Researcher: A tryptophan on a loop, just past a pair of prolines, marks this site on a polyketide cyclase from Micrococcales. The binder is a helical miniprotein of 74 residues.

The target sequence is: MPVISARTDLDALSMTFVTEHDAPVDRVWQLWADPRQLERWWGPPEWPATFTRHDFVPGGWSTYVMTGPSGERAPGWWIATRVSAPHRFEFDDGFEGQDGEPDPAMPAISCTVELDDVGGGRTRMTFTSRFPTPGDQAMLNGMGIEEGTRAALGQIDELLA

The starting binder is: ENVVEELLRRLREIRGDGEPYTYREQLMIRGAIGVNEALQQFKAAGDPEADAMERRFLERIDRFLAIVAAEEAQ

Structure prediction before any mutation:
């Protein structure tokens, strides 16, 4: 089931995607909780993600790398700010600092995942990203970030099938 | 050369090797990775929007790299 809506809110500095899936909430939750499942959709096929750490608890760290076809590396990290199984996951999505470690002084994208049981063995997922500045949001919007996010979320249904 | 490879090559030409990428450069690289995936899916589906999407993205890359080059020259 593809994205059923996408909204940009310039006042809240956010972008929100809603998807619906033919799977119960606990199954959809595992797409986020299980790093071996998360790897199968977080990075696109040409830049597969590898999660080397995924402490899925409040305050826990995740570390990942997307690796390109020539071995190029695009690292990232999460800090979980809320983990309320199986309905709510909040995290900061950040970048490497000058020493190759997470740098909390660098801006991060604030993300929220909300899973709702909508009956019939189906789950609605609401994924919201909040950008640090209007300039950052404008830059990513101009780069087709909505289309890219839609494509990444579209990989989930194959995993659930 | 896909759009990510082009961005990375041009960044290296402007700033050289060995220095970590800045926040804005890392943000642009992540955007390029996502757009490249979407472009491949749109092209595979025969979607006419693919050319326009790629053009918009390459224009954004050009503008971003002009800023990086100006800052490097200072």
């Amino acid at each position: 089931m593809p994205v059923i809506s996408a909204r940009t809110d310039l006042d809240a500095l956010s972008m929100t995607f809603v998807t619906e899936h033919d799977a119960p909430v606990d199954r959809v939750w595992q797409l986020w909780a299980d790093p071996r499942q998360l790897e199968r959709w977080w990075g696109p096929p040409e830049w597969p993600a590898t999660f080397t750490r995924h402490d899925f608890v409040p305050g826990g760290w995740s570390t990942y790398v997307m690796t390109g076809p020539s071995g190029e590396r695009a690292p990232g990290w999460w800090i979980a700010t809320r983990v309320s199984a199986p309905h709510r996951f909040e995290f900061d999505d950040g970048f490497e600092g000058q020493d190759g470690e997470p740098d909390p002084a660098m801006p991060a994208i604030s993300c929220t995942v909300e899973l709702d049981d909508v009956g019939g063995g189906r789950t609605r997922m609401t994924f919201t990203s909040r950008f640090p500045t209007p300039g950052d949001q404008a830059m990513l919007n101009g780069m087709g970030i909505e289309e890219g996010t839609r494509a990444a979320l579209g990989q989930i249904d194959e995993l659930l099938a | 050369e896909n759009v990510v490879e082009e961005l990375l090559r041009r960044l290296r030409e402007i700033r050289g090797d060995g220095e970590p990428y800045t926040y804005r450069e890392q943000l642009m690289i992540r955007g390029a990775i996502g757009v490249n995936e979407a472009l491949q899916q749109f092209k595979a589906a025969g979607d006419p929007e693919a050319d326009a999407m790629e053009r918009r993205f390459l224009e954004r890359i050009d503008r971003f790299l002009a800023i990086v080059a100006a800052e490097e020259a200072q």

How do they meet?

Modeller: The binder's second helix lies across the site, between that tryptophan, W47, and the target's F95 and M143, with the first and third helices on its flanks. Every structure and outcome here is computed, and none comes from a binding measurement.

Researcher: What does the swap R60N do?

Modeller: R60, in the binder's third helix, rests against target M143. The mutant ranks better and becomes the current lead. N60 touches target G142 and hydrogen-bonds to its backbone, while binder F64 reaches target M139. A short amide probably suits the exposed backbone at the end of this target helix.

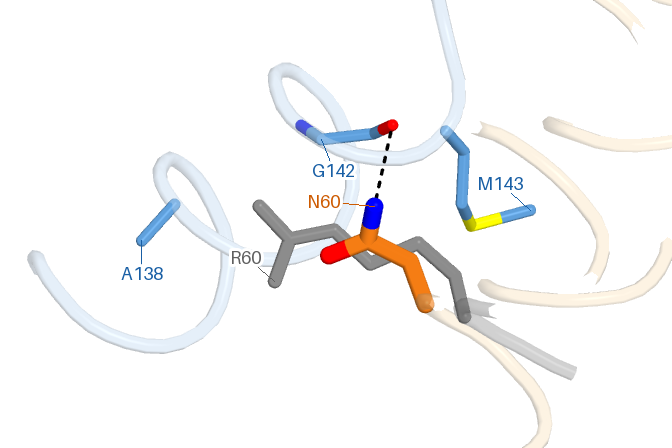
R60N beside target A138, G142 and M143, with the old side chain gray, the new one orange and target residues blue. These views use one predicted model apiece and draw its polar contacts as dashes; only those that persist from model to model count as bonds in the text.

Researcher: What about R24M+I33R+M53R?

Modeller: In the current lead, R24 touches target M139, I33 meets target P44, W47 and M66, and M53 lies against target E147. The predicted loss is large, and the swaps are dropped. No reliable binding arrangement emerges. A charge in the nonpolar surroundings of I33 is one suspect, but this mutant cannot separate the three swaps.

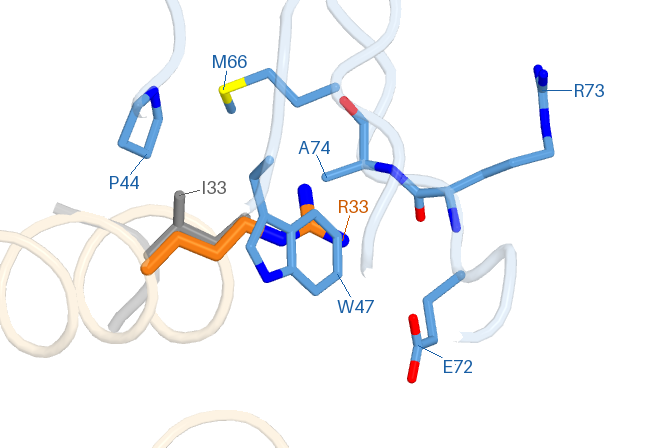
I33R overlaid on the earlier design's pose, with target P44, W47, M66, E72, R73 and A74.

Researcher: And I29L?

Modeller: I29, in the binder's second helix, only grazes target A74. Predicted binding is essentially unchanged, so isoleucine stays. Leucine sits more fully against A74, but binder R56 loses its salt bridge to target E147. The effects may cancel, or both may be minor.

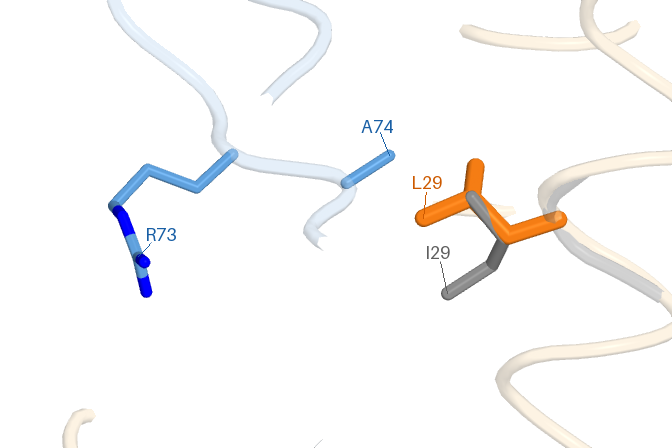
I29L near target R73 and A74.

Researcher: How does Q26V fare?

Modeller: On the same helix, Q26 leans on target F95 and hydrogen-bonds to the backbone of target E96. Valine is predicted to weaken binding and is not kept. The binder shifts, putting V26 against target A74 and P75. New contacts form, but binder V4, P20 and Y23 part from target W47, Q98 and F95, respectively. Glutamine's hydrogen bond, which valine's side chain cannot make, may hold the helix in register.

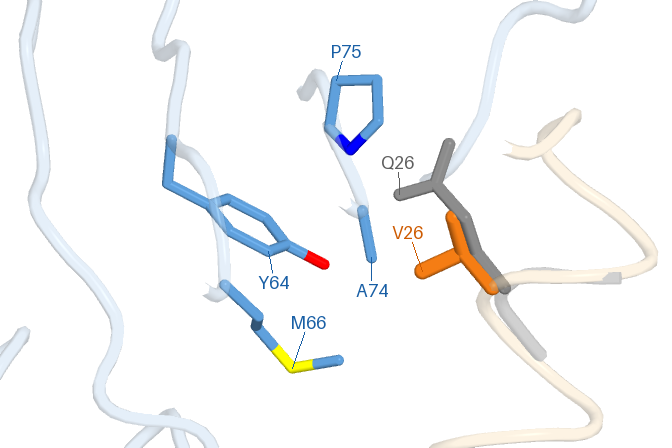
Q26V with the old binder overlaid on the new pose, near target Y64, M66, A74 and P75.

Researcher: What happens with Y23F?

Modeller: Y23, early in the binder's second helix, touches target F95, M106, P107 and D136, hydrogen-bonding to the last. This mutant ranks worse and is set aside. Phenylalanine keeps the nonpolar partners and adds target P132, but loses D136. The ring presumably gains less from that packing than it gives up with its hydroxyl.

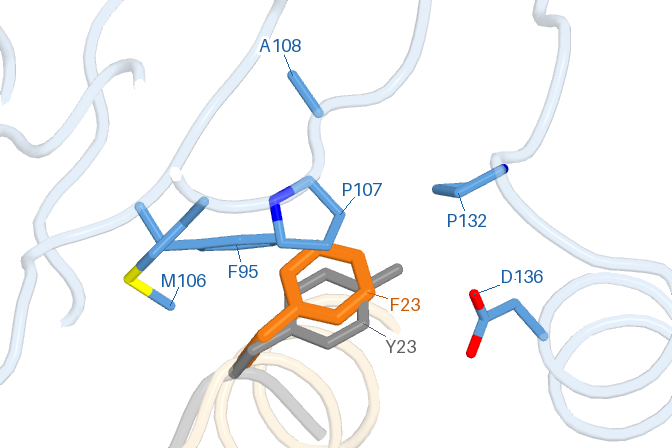
Y23F among target F95, M106, P107, A108, P132 and D136.

Researcher: And Y23K?

Modeller: This replaces the same tyrosine, with its ring contacts and its bond to target D136. Predicted binding is reduced, so the current lead stands. Lysine forms a salt bridge with D136 and still touches target F95 and M106, but not P107, and binder R56 loses its bridge to target E147. The new charge pair apparently does not repay those losses.

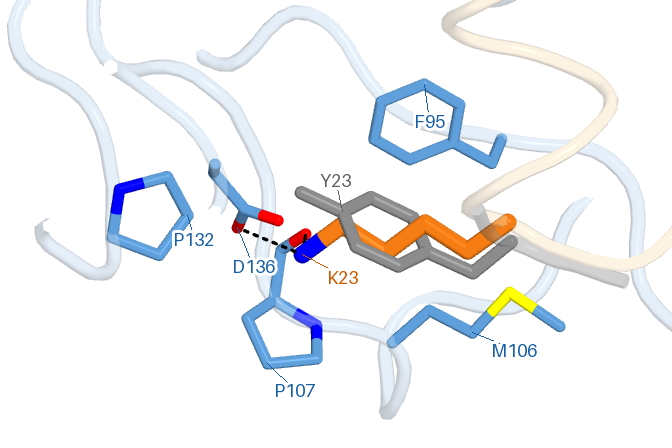
Y23K among target F95, M106, P107, P132 and D136.

Researcher: What does F57E do?

Modeller: F57, in the binder's third helix, lies against target M143. The swap is predicted to impair binding and is discarded. Glutamate still touches M143, as binder M28 and N60 now do. The likely problem is the kind of contact, since a carboxylate is a poorer partner for methionine than an aromatic ring.

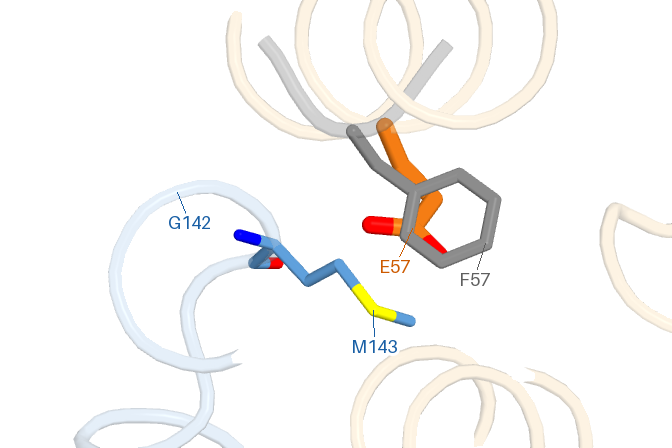
F57E beside target G142 and M143.

Researcher: How about F64M?

Modeller: Binder F64, farther along that helix, contacts target M139. The mutant ranks about level with the current lead, which keeps phenylalanine. Methionine reaches target M143 as well as M139, so a flexible nonpolar chain seems an adequate substitute for the ring.

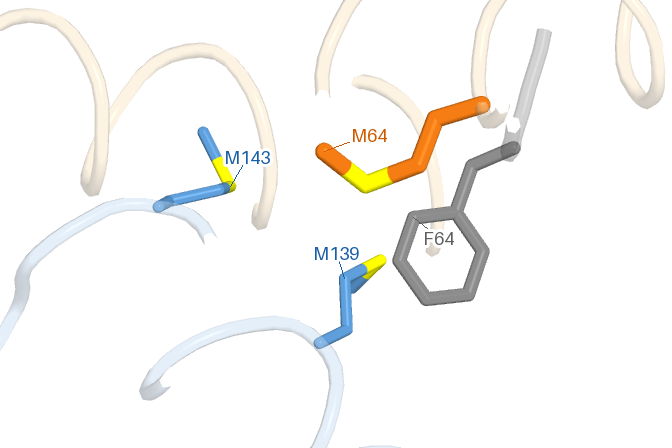
F64M beside target M139 and M143.

Researcher: What comes of N36L?

Modeller: N36, in the binder's second helix, hydrogen-bonds to target E46. Predicted binding is sharply reduced, and asparagine stays. The mutant cannot be placed on the target with confidence. Leucine would remove the bond and put a greasy group beside a carboxylate, though that may not explain the whole drop.

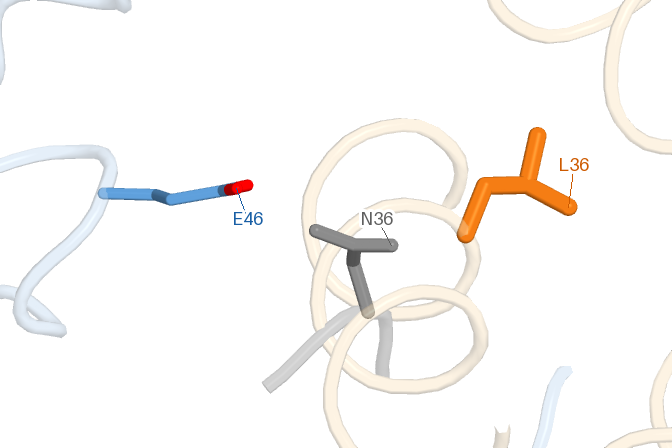
N36L overlaid on the earlier design's pose, beside target E46.

Researcher: And N2H+Q26L+N60L?

Modeller: N2, in the binder's opening loop, just brushes target E46. Binder Q26 touches target F95, and Q26 and N60 bond to the target backbone at E96 and G142, respectively. The combination ranks far worse and is dropped. There is no trustworthy structure to read. Neither leucine can supply those side-chain hydrogen bonds, a plausible cause that agrees with Q26V, but each swap's share is unknown.

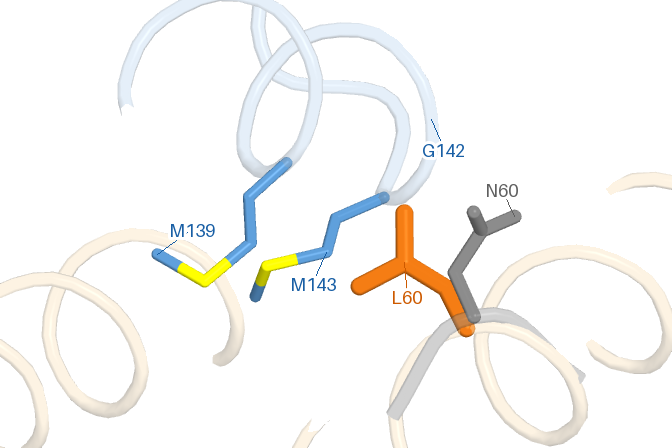
N60L overlaid on the earlier design's pose, with target M139, G142 and M143.

Researcher: What about I33R alone?

Modeller: I33 points from the middle of the binder's second helix toward target P44, W47 and M66. Arginine is predicted to weaken binding greatly, so isoleucine remains. Again no dependable complex emerges, probably because a long, charged side chain fits this nonpolar patch badly. This swap could account for the earlier R24M+I33R+M53R result, though that does not show its companions are harmless.

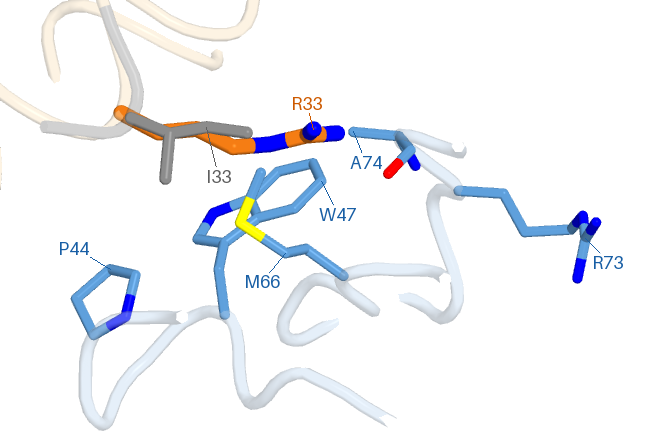
I33R overlaid on the earlier design's pose, with target P44, W47, M66, R73 and A74.

Researcher: How does L8F fare?

Modeller: L8, in the binder's first helix, meets target W47 and E72. The result is a predicted loss, and leucine is retained. Phenylalanine has the same partners, while binder M28 gains target M143 and binder Q41 leaves target A151. These contacts offer no clear explanation.

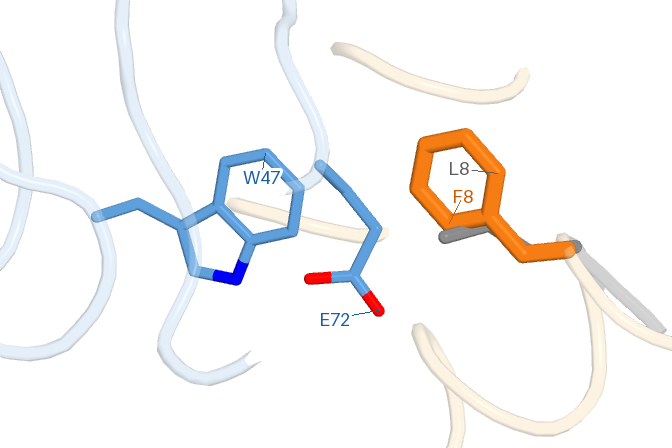
L8F beside target W47 and E72.

Researcher: What does V35T change?

Modeller: V35, in the binder's second helix, nestles against target M143 and G144. Threonine ranks worse and is not carried forward. It hydrogen-bonds to the backbone of both residues, but binder R56 and Q41 lose target E147 and A151, and binder E5 approaches the like-charged target E72. The new bonds may not cover those changes plus the cost of stripping water from a hydroxyl.

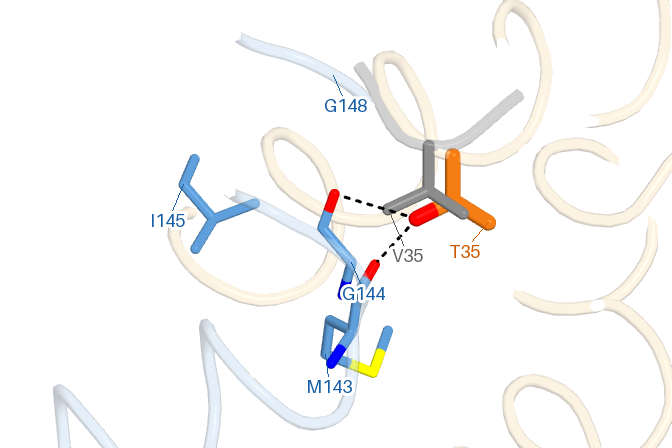
V35T near target M143, G144, I145 and G148.

Researcher: And G34M?

Modeller: The neighbouring binder residue, G34, scarcely reaches target G148. Methionine is predicted to strengthen binding, and this mutant becomes the current lead, with N60 retained. M34 settles against target I145, G148 and T149, although binder Q41 loses target A151. It probably fills space that glycine leaves empty, and methionine also tends to favor a helix.

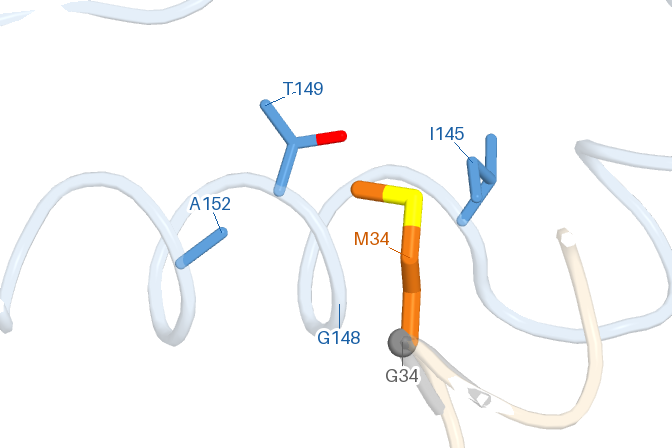
G34M near target I145, G148, T149 and A152.

Researcher: What happens with Y23V+G31N+E37Y?

Modeller: All three lie in the binder's second helix. Y23 touches target F95, M106 and P107 and bonds to D136, G31 skims target L140, M143 and I145, and E37 rests on target P44 and P45. Predicted binding is improved, making this the current lead.

N31 fits against target L140 and I145 and hydrogen-bonds to the backbone of M143. Y37 keeps the prolines and adds target A151 and Q155, while V23 makes only glancing contact. Binder L27 and M28 adjust their packing, and binder R30 loses its bond to the backbone of target G94. Gains at binder positions 31 and 37 may outweigh the contacts lost at 23, but no swap here can be credited alone.

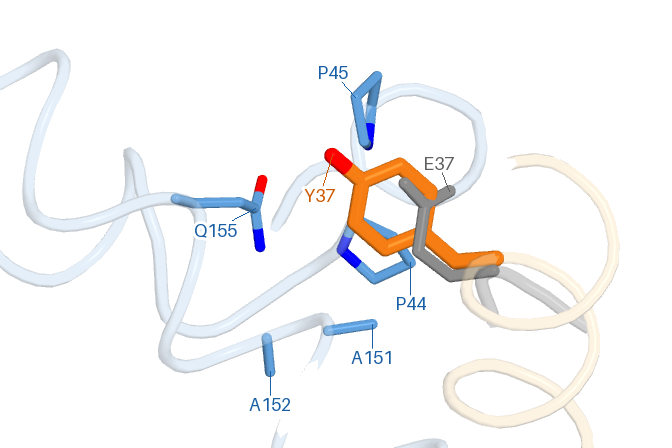
E37Y among target P44, P45, A151, A152 and Q155.

Researcher: What about F64I?

Modeller: Binder F64 still rests on target M139 from the third helix. Isoleucine brings a predicted loss and is rejected. It touches target M139 and M143, but binder M28 loses target L140 and binder N60 loses target M143. Methionine here reaches the same partners without a penalty, albeit in an earlier lead, so isoleucine's branching near the backbone may disturb the surrounding fit.

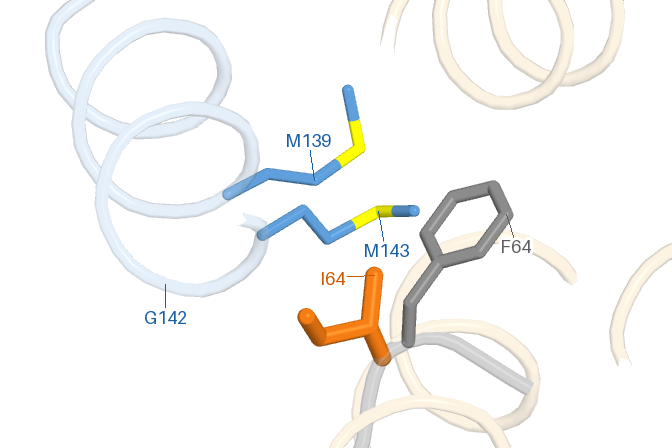
F64I beside target M139, G142 and M143.

Researcher: Which design is best overall?

Modeller: The one carrying Y23V+G31N+G34M+E37Y+R60N. It ranks far better than the start, and its interface is predicted with confidence.

Its sequence is: ENVVEELLRRLREIRGDGEPYTVREQLMIRNAIMVNYALQQFKAAGDPEADAMERRFLENIDRFLAIVAAEEAQ

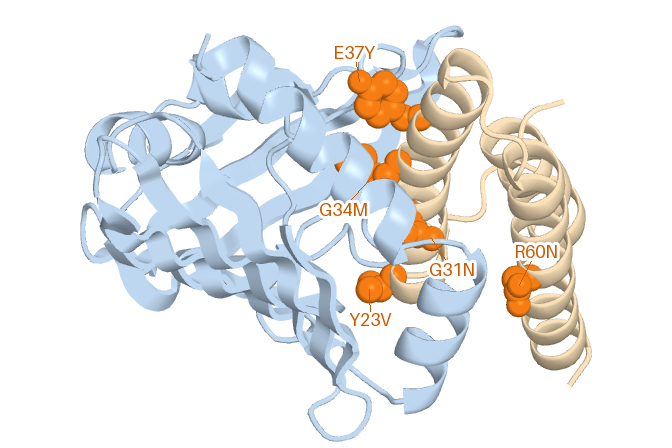
The whole final complex, with the target pale blue, the binder pale orange and side chains that differ from the start as orange spheres.

Researcher: So what does this target want from a binder?

Modeller: The predictions favor a second helix with a nonpolar middle: I33 against target P44, W47 and M66, M34 filling the space by target G148, and V35 against target G144. On the flanks they favor leucine at binder position 8, an aromatic ring over a charge at 57, and phenylalanine or methionine at 64.

Around that packing, they favor amide side chains that can hydrogen-bond: binder Q26 and N60 to the target backbone, and N36 near target E46. Binder N31 and Y37 are supported only as a set with V23. Binder L27 against target F95, and the salt bridge from binder R30 to target D93, appear in both the first and final designs, but no swap tests them.

The predictions argue against arginine at binder position 33, nonpolar replacements at 26 or 36, threonine at 35, isoleucine at 64, and phenylalanine or lysine in place of Y23. An extra contact or hydrogen bond is no guarantee of a predicted gain, since the side chain also has to suit its surroundings.